# Mutating a minibinder against a DUF2334 domain-containing protein

Target, a DUF2334 domain-containing protein from Eubacteriales: MKVAIRDDDTSYFTKPADLQKAYDFLSDEDCVSLSVVPYTVPVHRGDVYPYGKKIAMDYYDIAKNMELLEYLKENYKQGKIDILLHGYSHEYKLLKKKWIAEMKWKSGNQLKKEIAKGKKHLEKLLNISISVFVAPNNSIDRKAMSVLEELQMDYSGIIGVGDRKLNLRYIYNFIVRWGFRIIKKIQYPCIMNYGKHKELNAYTLDDYERLIYEYHICKKKKSPFVIYTHYWQLNTNDKSKKLIEQIYNYVIKDGAKIVPLSECFK

Starting binder, three helices in 72 residues: DDDDADLSPSMRMLREFMRLMDRLVYAENNDPDELEEVERELRRFARRVRRSPDGGSPLSQFMLGLADAALN

Co-folded model of the target and the binder:
Amino acid sequence: MKVAIRDDDTSYFTKPADLQKAYDFLSDEDCVSLSVVPYTVPVHRGDVYPYGKKIAMDYYDIAKNMELLEYLKENYKQGKIDILLHGYSHEYKLLKKKWIAEMKWKSGNQLKKEIAKGKKHLEKLLNISISVFVAPNNSIDRKAMSVLEELQMDYSGIIGVGDRKLNLRYIYNFIVRWGFRIIKKIQYPCIMNYGKHKELNAYTLDDYERLIYEYHICKKKKSPFVIYTHYWQLNTNDKSKKLIEQIYNYVIKDGAKIVPLSECFK
Amino acid sequence: DDDDADLSPSMRMLREFMRLMDRLVYAENNDPDELEEVERELRRFARRVRRSPDGGSPLSQFMLGLADAALN
């Protein structure tokens, strides 16, 4: 049984020690999958300042954190981390009194340039190939999806089909997703093929009994089970840290392997 | 949308429905205020489908059945 642990928001501001602390329960044979923001802004939703208000508003290049880059290279080589692309900057825009996530407020042309640039930048810095995308705030629509198809990237999550070009495959996929959601009361667990890319749901780290139910449904369907969280959440919230440890211990005792998320699409 | 220019009225209605249902899933997990708005829009959509000349059609009944399951 394949399990993946996805961690979002690795960036210029990330310290290796924070990742090590958050995932200190993993064995040397386990892999955590990091979705990386290549040119992060220092604010969350434009009004939350996790690094303090004195940090200048700018696009912070991950390449300038040499300690983090060395950590990522070494642990990737050892099979202890996987690297995914997490937008470009994770920048929000305020429109009509609502903070709109990066993939939704940027134009298609801007997304094409920035996603391609961010992908190539990380690949060059780390000497790797990146094939999986995670949208900031899990928020994505047709124009960003089209960019992922051009770049031959798979998506960790489920993109809605209503914003896609309408065809029989997308209608079929919609029926399958909603049929499963109504009957089993969870998001569709299996890889969903859209021809030019694949999608695989990642389940929120929220409740032990719900996660165990989702795990067993994925196991029965012979589908990878993906959980997502954040190292900054694990390091500041004891309940979240205890929850991920409890789920980890359960699935390991059940014979699961904690694998790179990129392997779950193969 | 320019993709919608070639769609029949029934297929345009199906696309609108699919967009509402996708918004519902996102809002349930990410946005409580959006959830209330989407639920209101879905109820208005369902009323429009019931009032349409094709309200008894298999497609309309499928959309109404799924909307009811999602709202309850």

The target site combined a hydrophobic helical face (Ile171, Phe174, Trp178, Ile182), flanked by Arg177 and Arg181, with loops bearing Asn137, Asn138, Asp163 and Leu166. The binder met it mainly through helix 1, supported by helix 3. Below, residues numbered up to 72 are the binder's, and higher numbers are the target's.

All structures and outcomes were computed, and none was tested experimentally. Each design was built on and compared with the reference, the best sequence so far, initially the starting binder.

## Design 1: M21R, L24A, A70G

Binder Met21 lay against target Phe174 and Trp178, Ala70 touched Trp178, and Leu24 grazed it. The three mutations were predicted to diminish binding greatly, and no reliable complex emerged. Adding charge to this aromatic patch while trimming its hydrophobic cover probably cost too much.

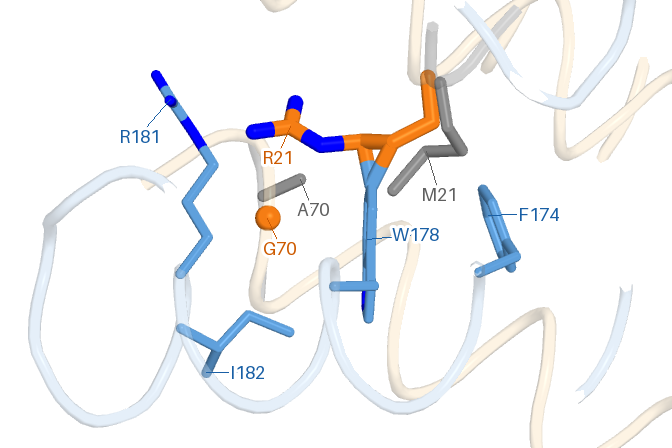
M21R and A70G near Phe174, Trp178, Arg181 and Ile182, with old side chains gray, new ones orange and target residues blue. The close-ups each come from a single predicted structure, whose polar contacts are dashed; the text counts only contacts that most of the models share.

## Design 2: R15L, M21D, E34L

Arg15 hydrogen-bonded to the target's Arg164 backbone, Met21 covered the aromatic pair, and Glu34 formed a salt bridge with Lys98. Predicted binding fell sharply. Both polar links vanished, and Asp21 paired with Arg181 but left Trp178. The new salt bridge apparently could not offset these losses.

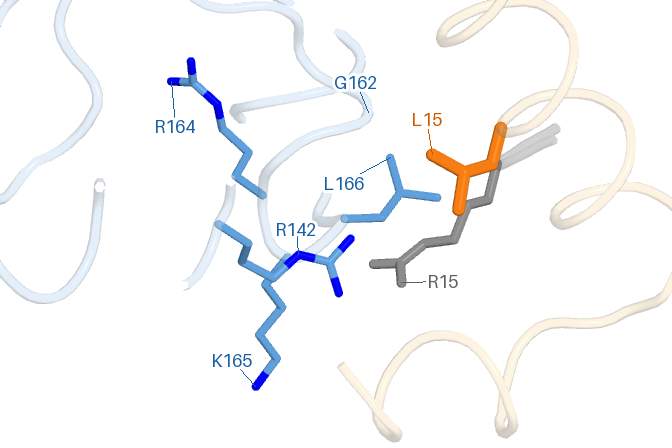
R15L beside target Arg142, Gly162 and Arg164.

## Design 3: R15E, F62E

Arg15 sat near the like-charged target Arg142, and Phe62 brushed Ile175. Two glutamates here were predicted to diminish binding severely, leaving the binder's placement uncertain. Any relief of repulsion may have been outweighed by losing Arg15's hydrogen bond or putting charge beside an isoleucine.

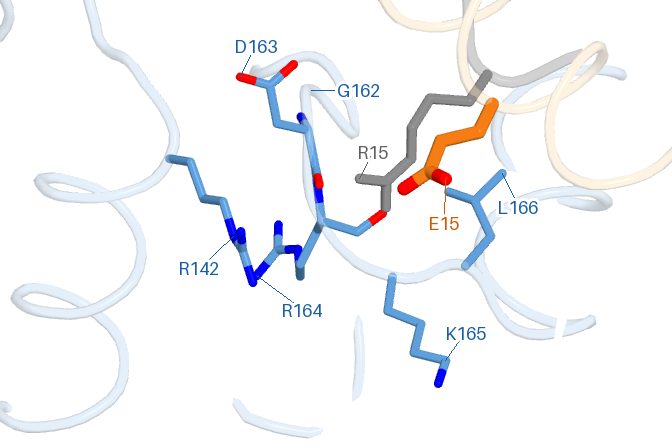
R15E near target Arg142, Asp163 and Arg164.

## Design 4: M21L, L71F

Met21 rested on target Phe174 and Trp178, while Leu71 had no lasting target contact. A large loss of binding was predicted. Leu21 kept both aromatic partners and Phe71 found none, so the contacts did not explain the result.

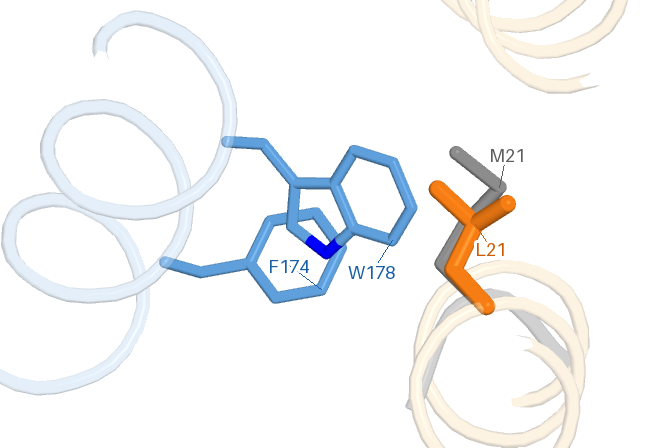
M21L against target Phe174 and Trp178.

## Design 5: V25G, N29V

Val25 leaned on target Trp178 and Arg181, and Asn29 just reached Gln187. This pair was predicted to boost binding, and the design became the reference. The Gly25 backbone hydrogen-bonded to Arg181, while Val29 lightly touched Arg181, Gln187, Thr204 and Tyr228. Removing a side chain may have let the helix settle closer, though either mutation could have been responsible.

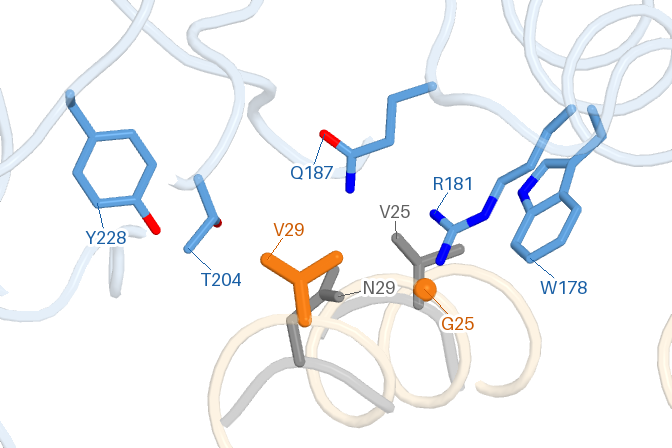
V25G and N29V among target Trp178, Arg181, Gln187 and Tyr228.

## Design 6: D4E, M18K, E28M

Asp4 had no stable partner, Met18 nestled against hydrophobic target residues including Leu166 and Phe174, and Glu28 paired with Arg181. The mutations were predicted to diminish binding drastically, with no dependable binding position. Burying lysine where methionine had fitted was a plausible cause.

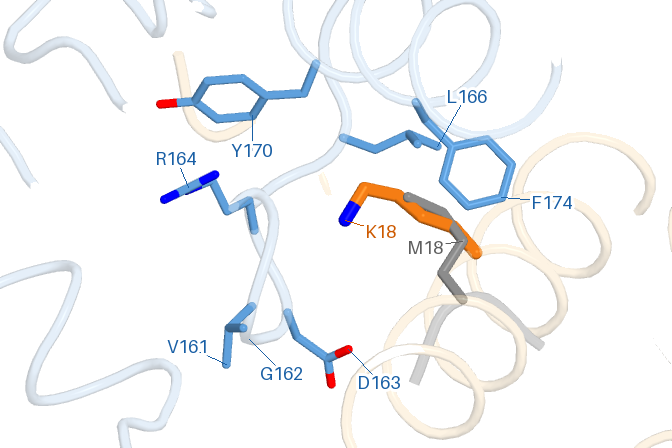
M18K near target Val161, Leu166, Tyr170 and Phe174.

## Design 7: L24W, A69M

Leu24 skimmed target Trp178, and Ala69 touched Ile182. Enlarging both was predicted to diminish binding. Trp24 packed against Trp178 and Met69 against Ile182, but hydrogen bonds from Gly25 to Arg181 and from Tyr26 to Asn137 disappeared. The extra bulk may have shifted the binder.

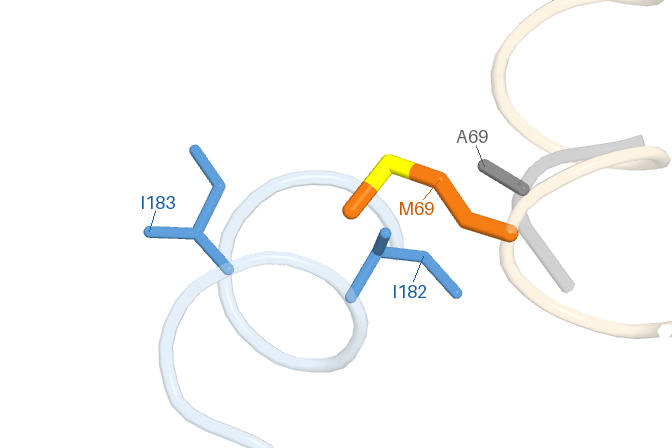
A69M beside target Ile182 and Ile183.

## Design 8: D2G, L7N, R19W

Asp2 grazed target Lys165, Leu7 lay on Leu166, and Arg19 formed a salt bridge with Asp163. Binding was predicted to diminish. Gly2 and Asn7 lost their contacts, and Trp19 kept only packing against Gly162. Giving up both a hydrophobic contact and a charge pair probably accounted for the decline.

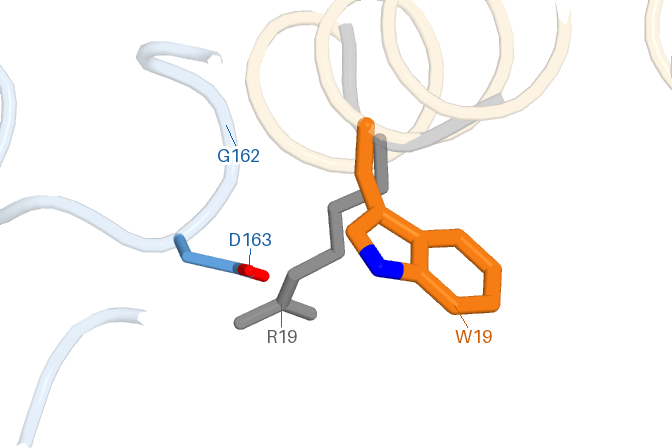
R19W next to target Gly162 and Asp163.

## Design 9: D2K, E28A

Asp2 only brushed target Lys165, whereas Glu28 held a salt bridge with Arg181. Predicted binding was essentially unchanged, and the reference stayed. Lys2 found no partner, Ala28 scarcely reached Arg181, and Asp22 lost its bridge to Arg177. Neither bridge seemed indispensable in this setting.

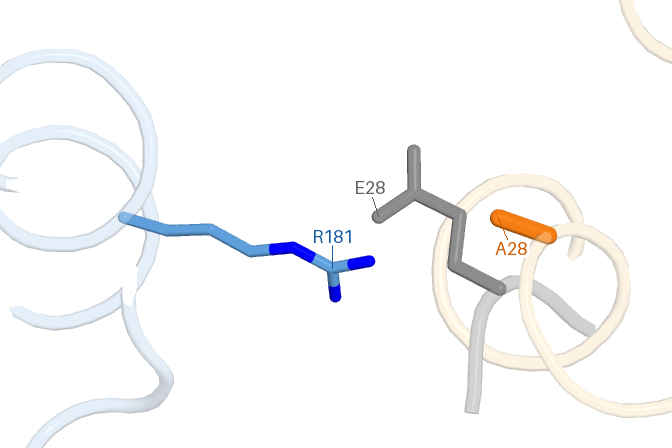
E28A beside target Arg181.

## Design 10: N30Q, L66M

Asn30 made glancing contact with target Asn137, Asn138 and Tyr228, while Leu66 covered Phe174, Trp178 and Ile182. The pair was predicted to boost binding and was carried into a new reference.

Gln30 hydrogen-bonded to Asn138 and the Asn137 backbone and packed against Ile158, and Met66 kept both aromatics. Elsewhere, Arg15 paired with Asp163 and Asp22 hydrogen-bonded to Trp178. Glutamine's longer reach likely helped, although its effect was not separated from methionine's.

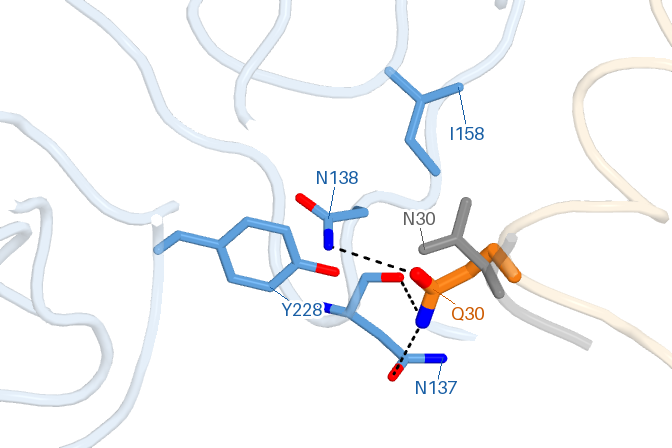
N30Q among target Asn137, Asn138, Ile158 and Tyr228.

## Design 11: M11A, M18G, D22E

Met11 touched target Leu166, and Met18 sat among Leu166, Tyr170, Ile171 and Phe174. Asp22 bonded to Tyr170, Arg177 and Trp178. These mutations were predicted to diminish binding greatly, and no trustworthy complex formed. Losing two methionines presumably hollowed out the interface, and the longer glutamate may have misfitted the polar network.

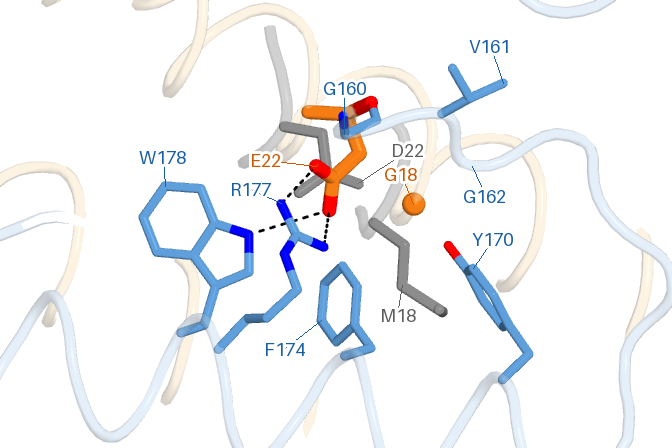
D22E and M18G near target Tyr170, Phe174, Arg177 and Trp178.

## Design 12: D3W, M18L, G25V

Asp3 paired with target Arg142, Met18 filled its hydrophobic niche, and Gly25 bonded to Arg181. Predicted binding dropped steeply. Trp3 lost the salt bridge, Leu18 no longer reached Leu166 or Ile171, and Val25 traded the hydrogen bond for its original packing. Branched leucine may have fitted less well than flexible methionine.

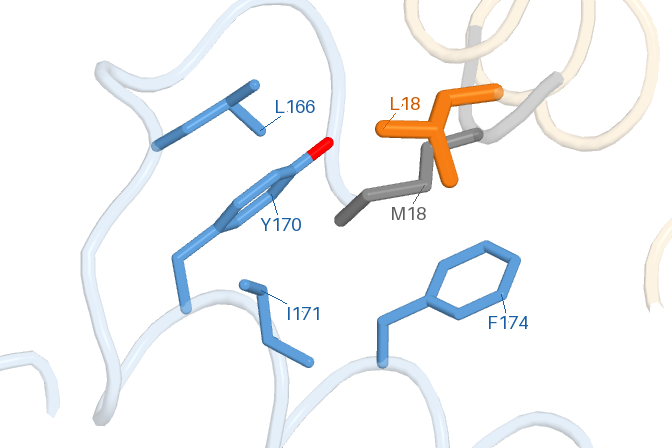
M18L among target Leu166, Tyr170, Ile171 and Phe174.

## Design 13: R19L, M21I

Arg19 paired with target Asp163, and Met21 spanned Phe174 and Trp178. The replacements were predicted to diminish binding substantially. Leu19 gave up the salt bridge and touched only Gly162. Ile21 retained both aromatics, as leucine had, hinting that shape mattered here as well as hydrophobicity.

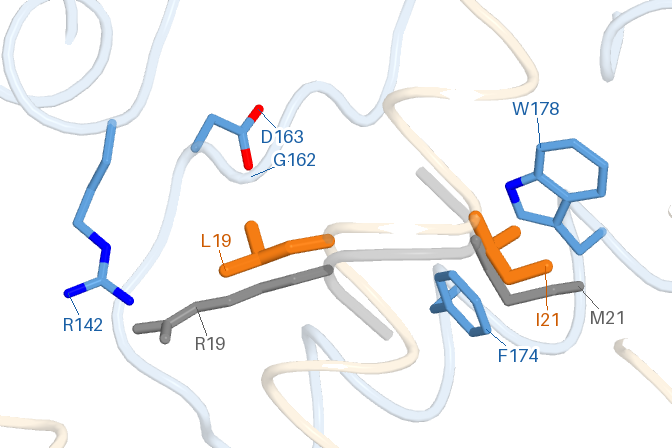
M21I and R19L near target Gly162, Asp163, Phe174 and Trp178.

## Design 14: F17Y, D22Y

Phe17 rested on target Phe174, and Asp22 linked Tyr170, Arg177 and Trp178. With tyrosine at both positions, predicted binding fell heavily and the binder had no convincing placement. A bulky neutral ring was probably a poor substitute for the compact carboxylate.

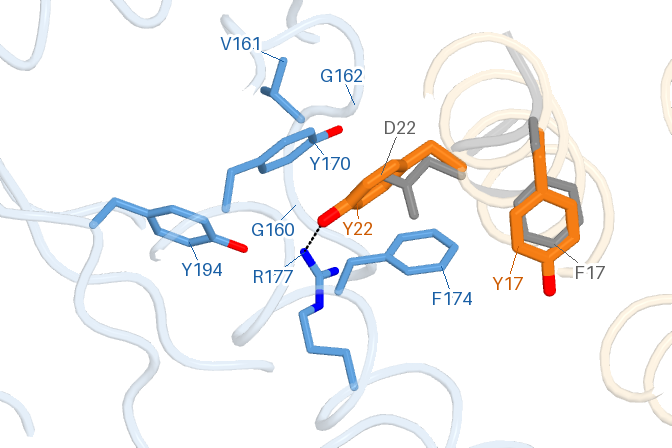
D22Y and F17Y near target Tyr170, Phe174 and Arg177.

## Design 15: R15Q, D22F

Arg15 bonded to target Asp163 and the Arg164 backbone, while Asp22 held its polar network. A large reduction in binding was predicted. Gln15 made only faint contacts, and Arg19 also lost Asp163. Phe22 packed widely, including against Tyr170, Phe174 and Arg177, but this apparently could not replace the polar bonds.

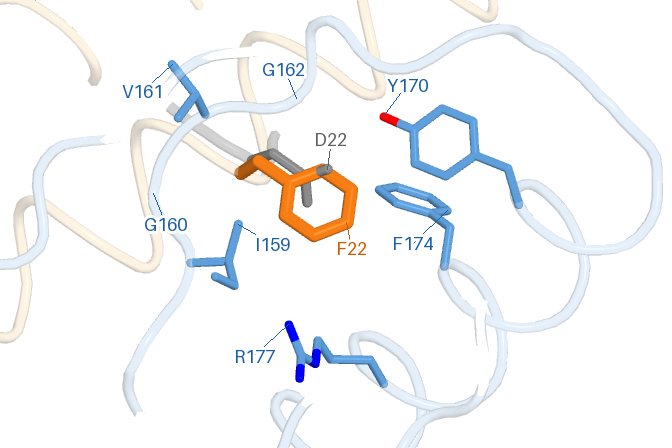
D22F among target Val161, Tyr170, Phe174 and Arg177.

## Design 16: M13R, L20A, V38A

Met13, Leu20 and Val38 had no persistent target contacts. Mutating them was predicted to boost binding, and this design became the reference. The new residues also stayed clear of the target, but Gln30 gained a hydrogen bond to Tyr228 and Glu34 regained its bridge to Lys98. The effect was presumably indirect, perhaps through the binder's own helix packing.

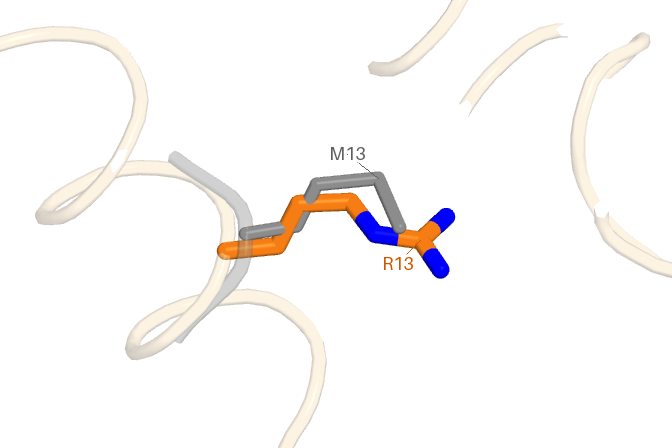
M13R, with no target residue close enough to draw.

## What the target wants from a binder

Design 16 was best overall, carrying M13R, L20A, V25G, N29V, N30Q, V38A and L66M. It was predicted to bind far better than the start, with a confidently modelled interface.

Final binder: DDDDADLSPSMRRLREFMRAMDRLGYAEVQDPDELEEAERELRRFARRVRRSPDGGSPLSQFMLGMADAALN

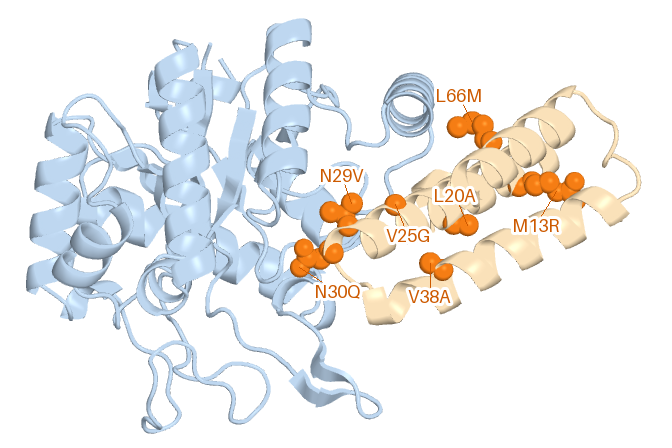
The final complex, with the target pale blue, the binder pale orange and side chains that differ from the start as orange spheres.

Because mutations always came in groups, the preferences of single positions remained inferences. The predictions favored a hydrophobic center, with binder Met18 against target Leu166, Tyr170, Ile171 and Phe174, and Met21 and Met66 against Phe174 and Trp178. Leu7, Met11, Leu14, Phe17 and Phe62 extended that surface.

Around it, they favored compact, acidic Asp22 facing target Arg177 and Trp178, and basic Arg15 and Arg19 facing Asp163. Further along helix 1, they favored Gly25 together with Val29, and Gln30 reaching Asn138 and Tyr228. Glu28 appeared dispensable.

The predictions argued against charge in the hydrophobic center, branched replacements for Met18 or Met21, rings at position 22, loss of the two arginines, and added bulk at positions 24 and 69 together.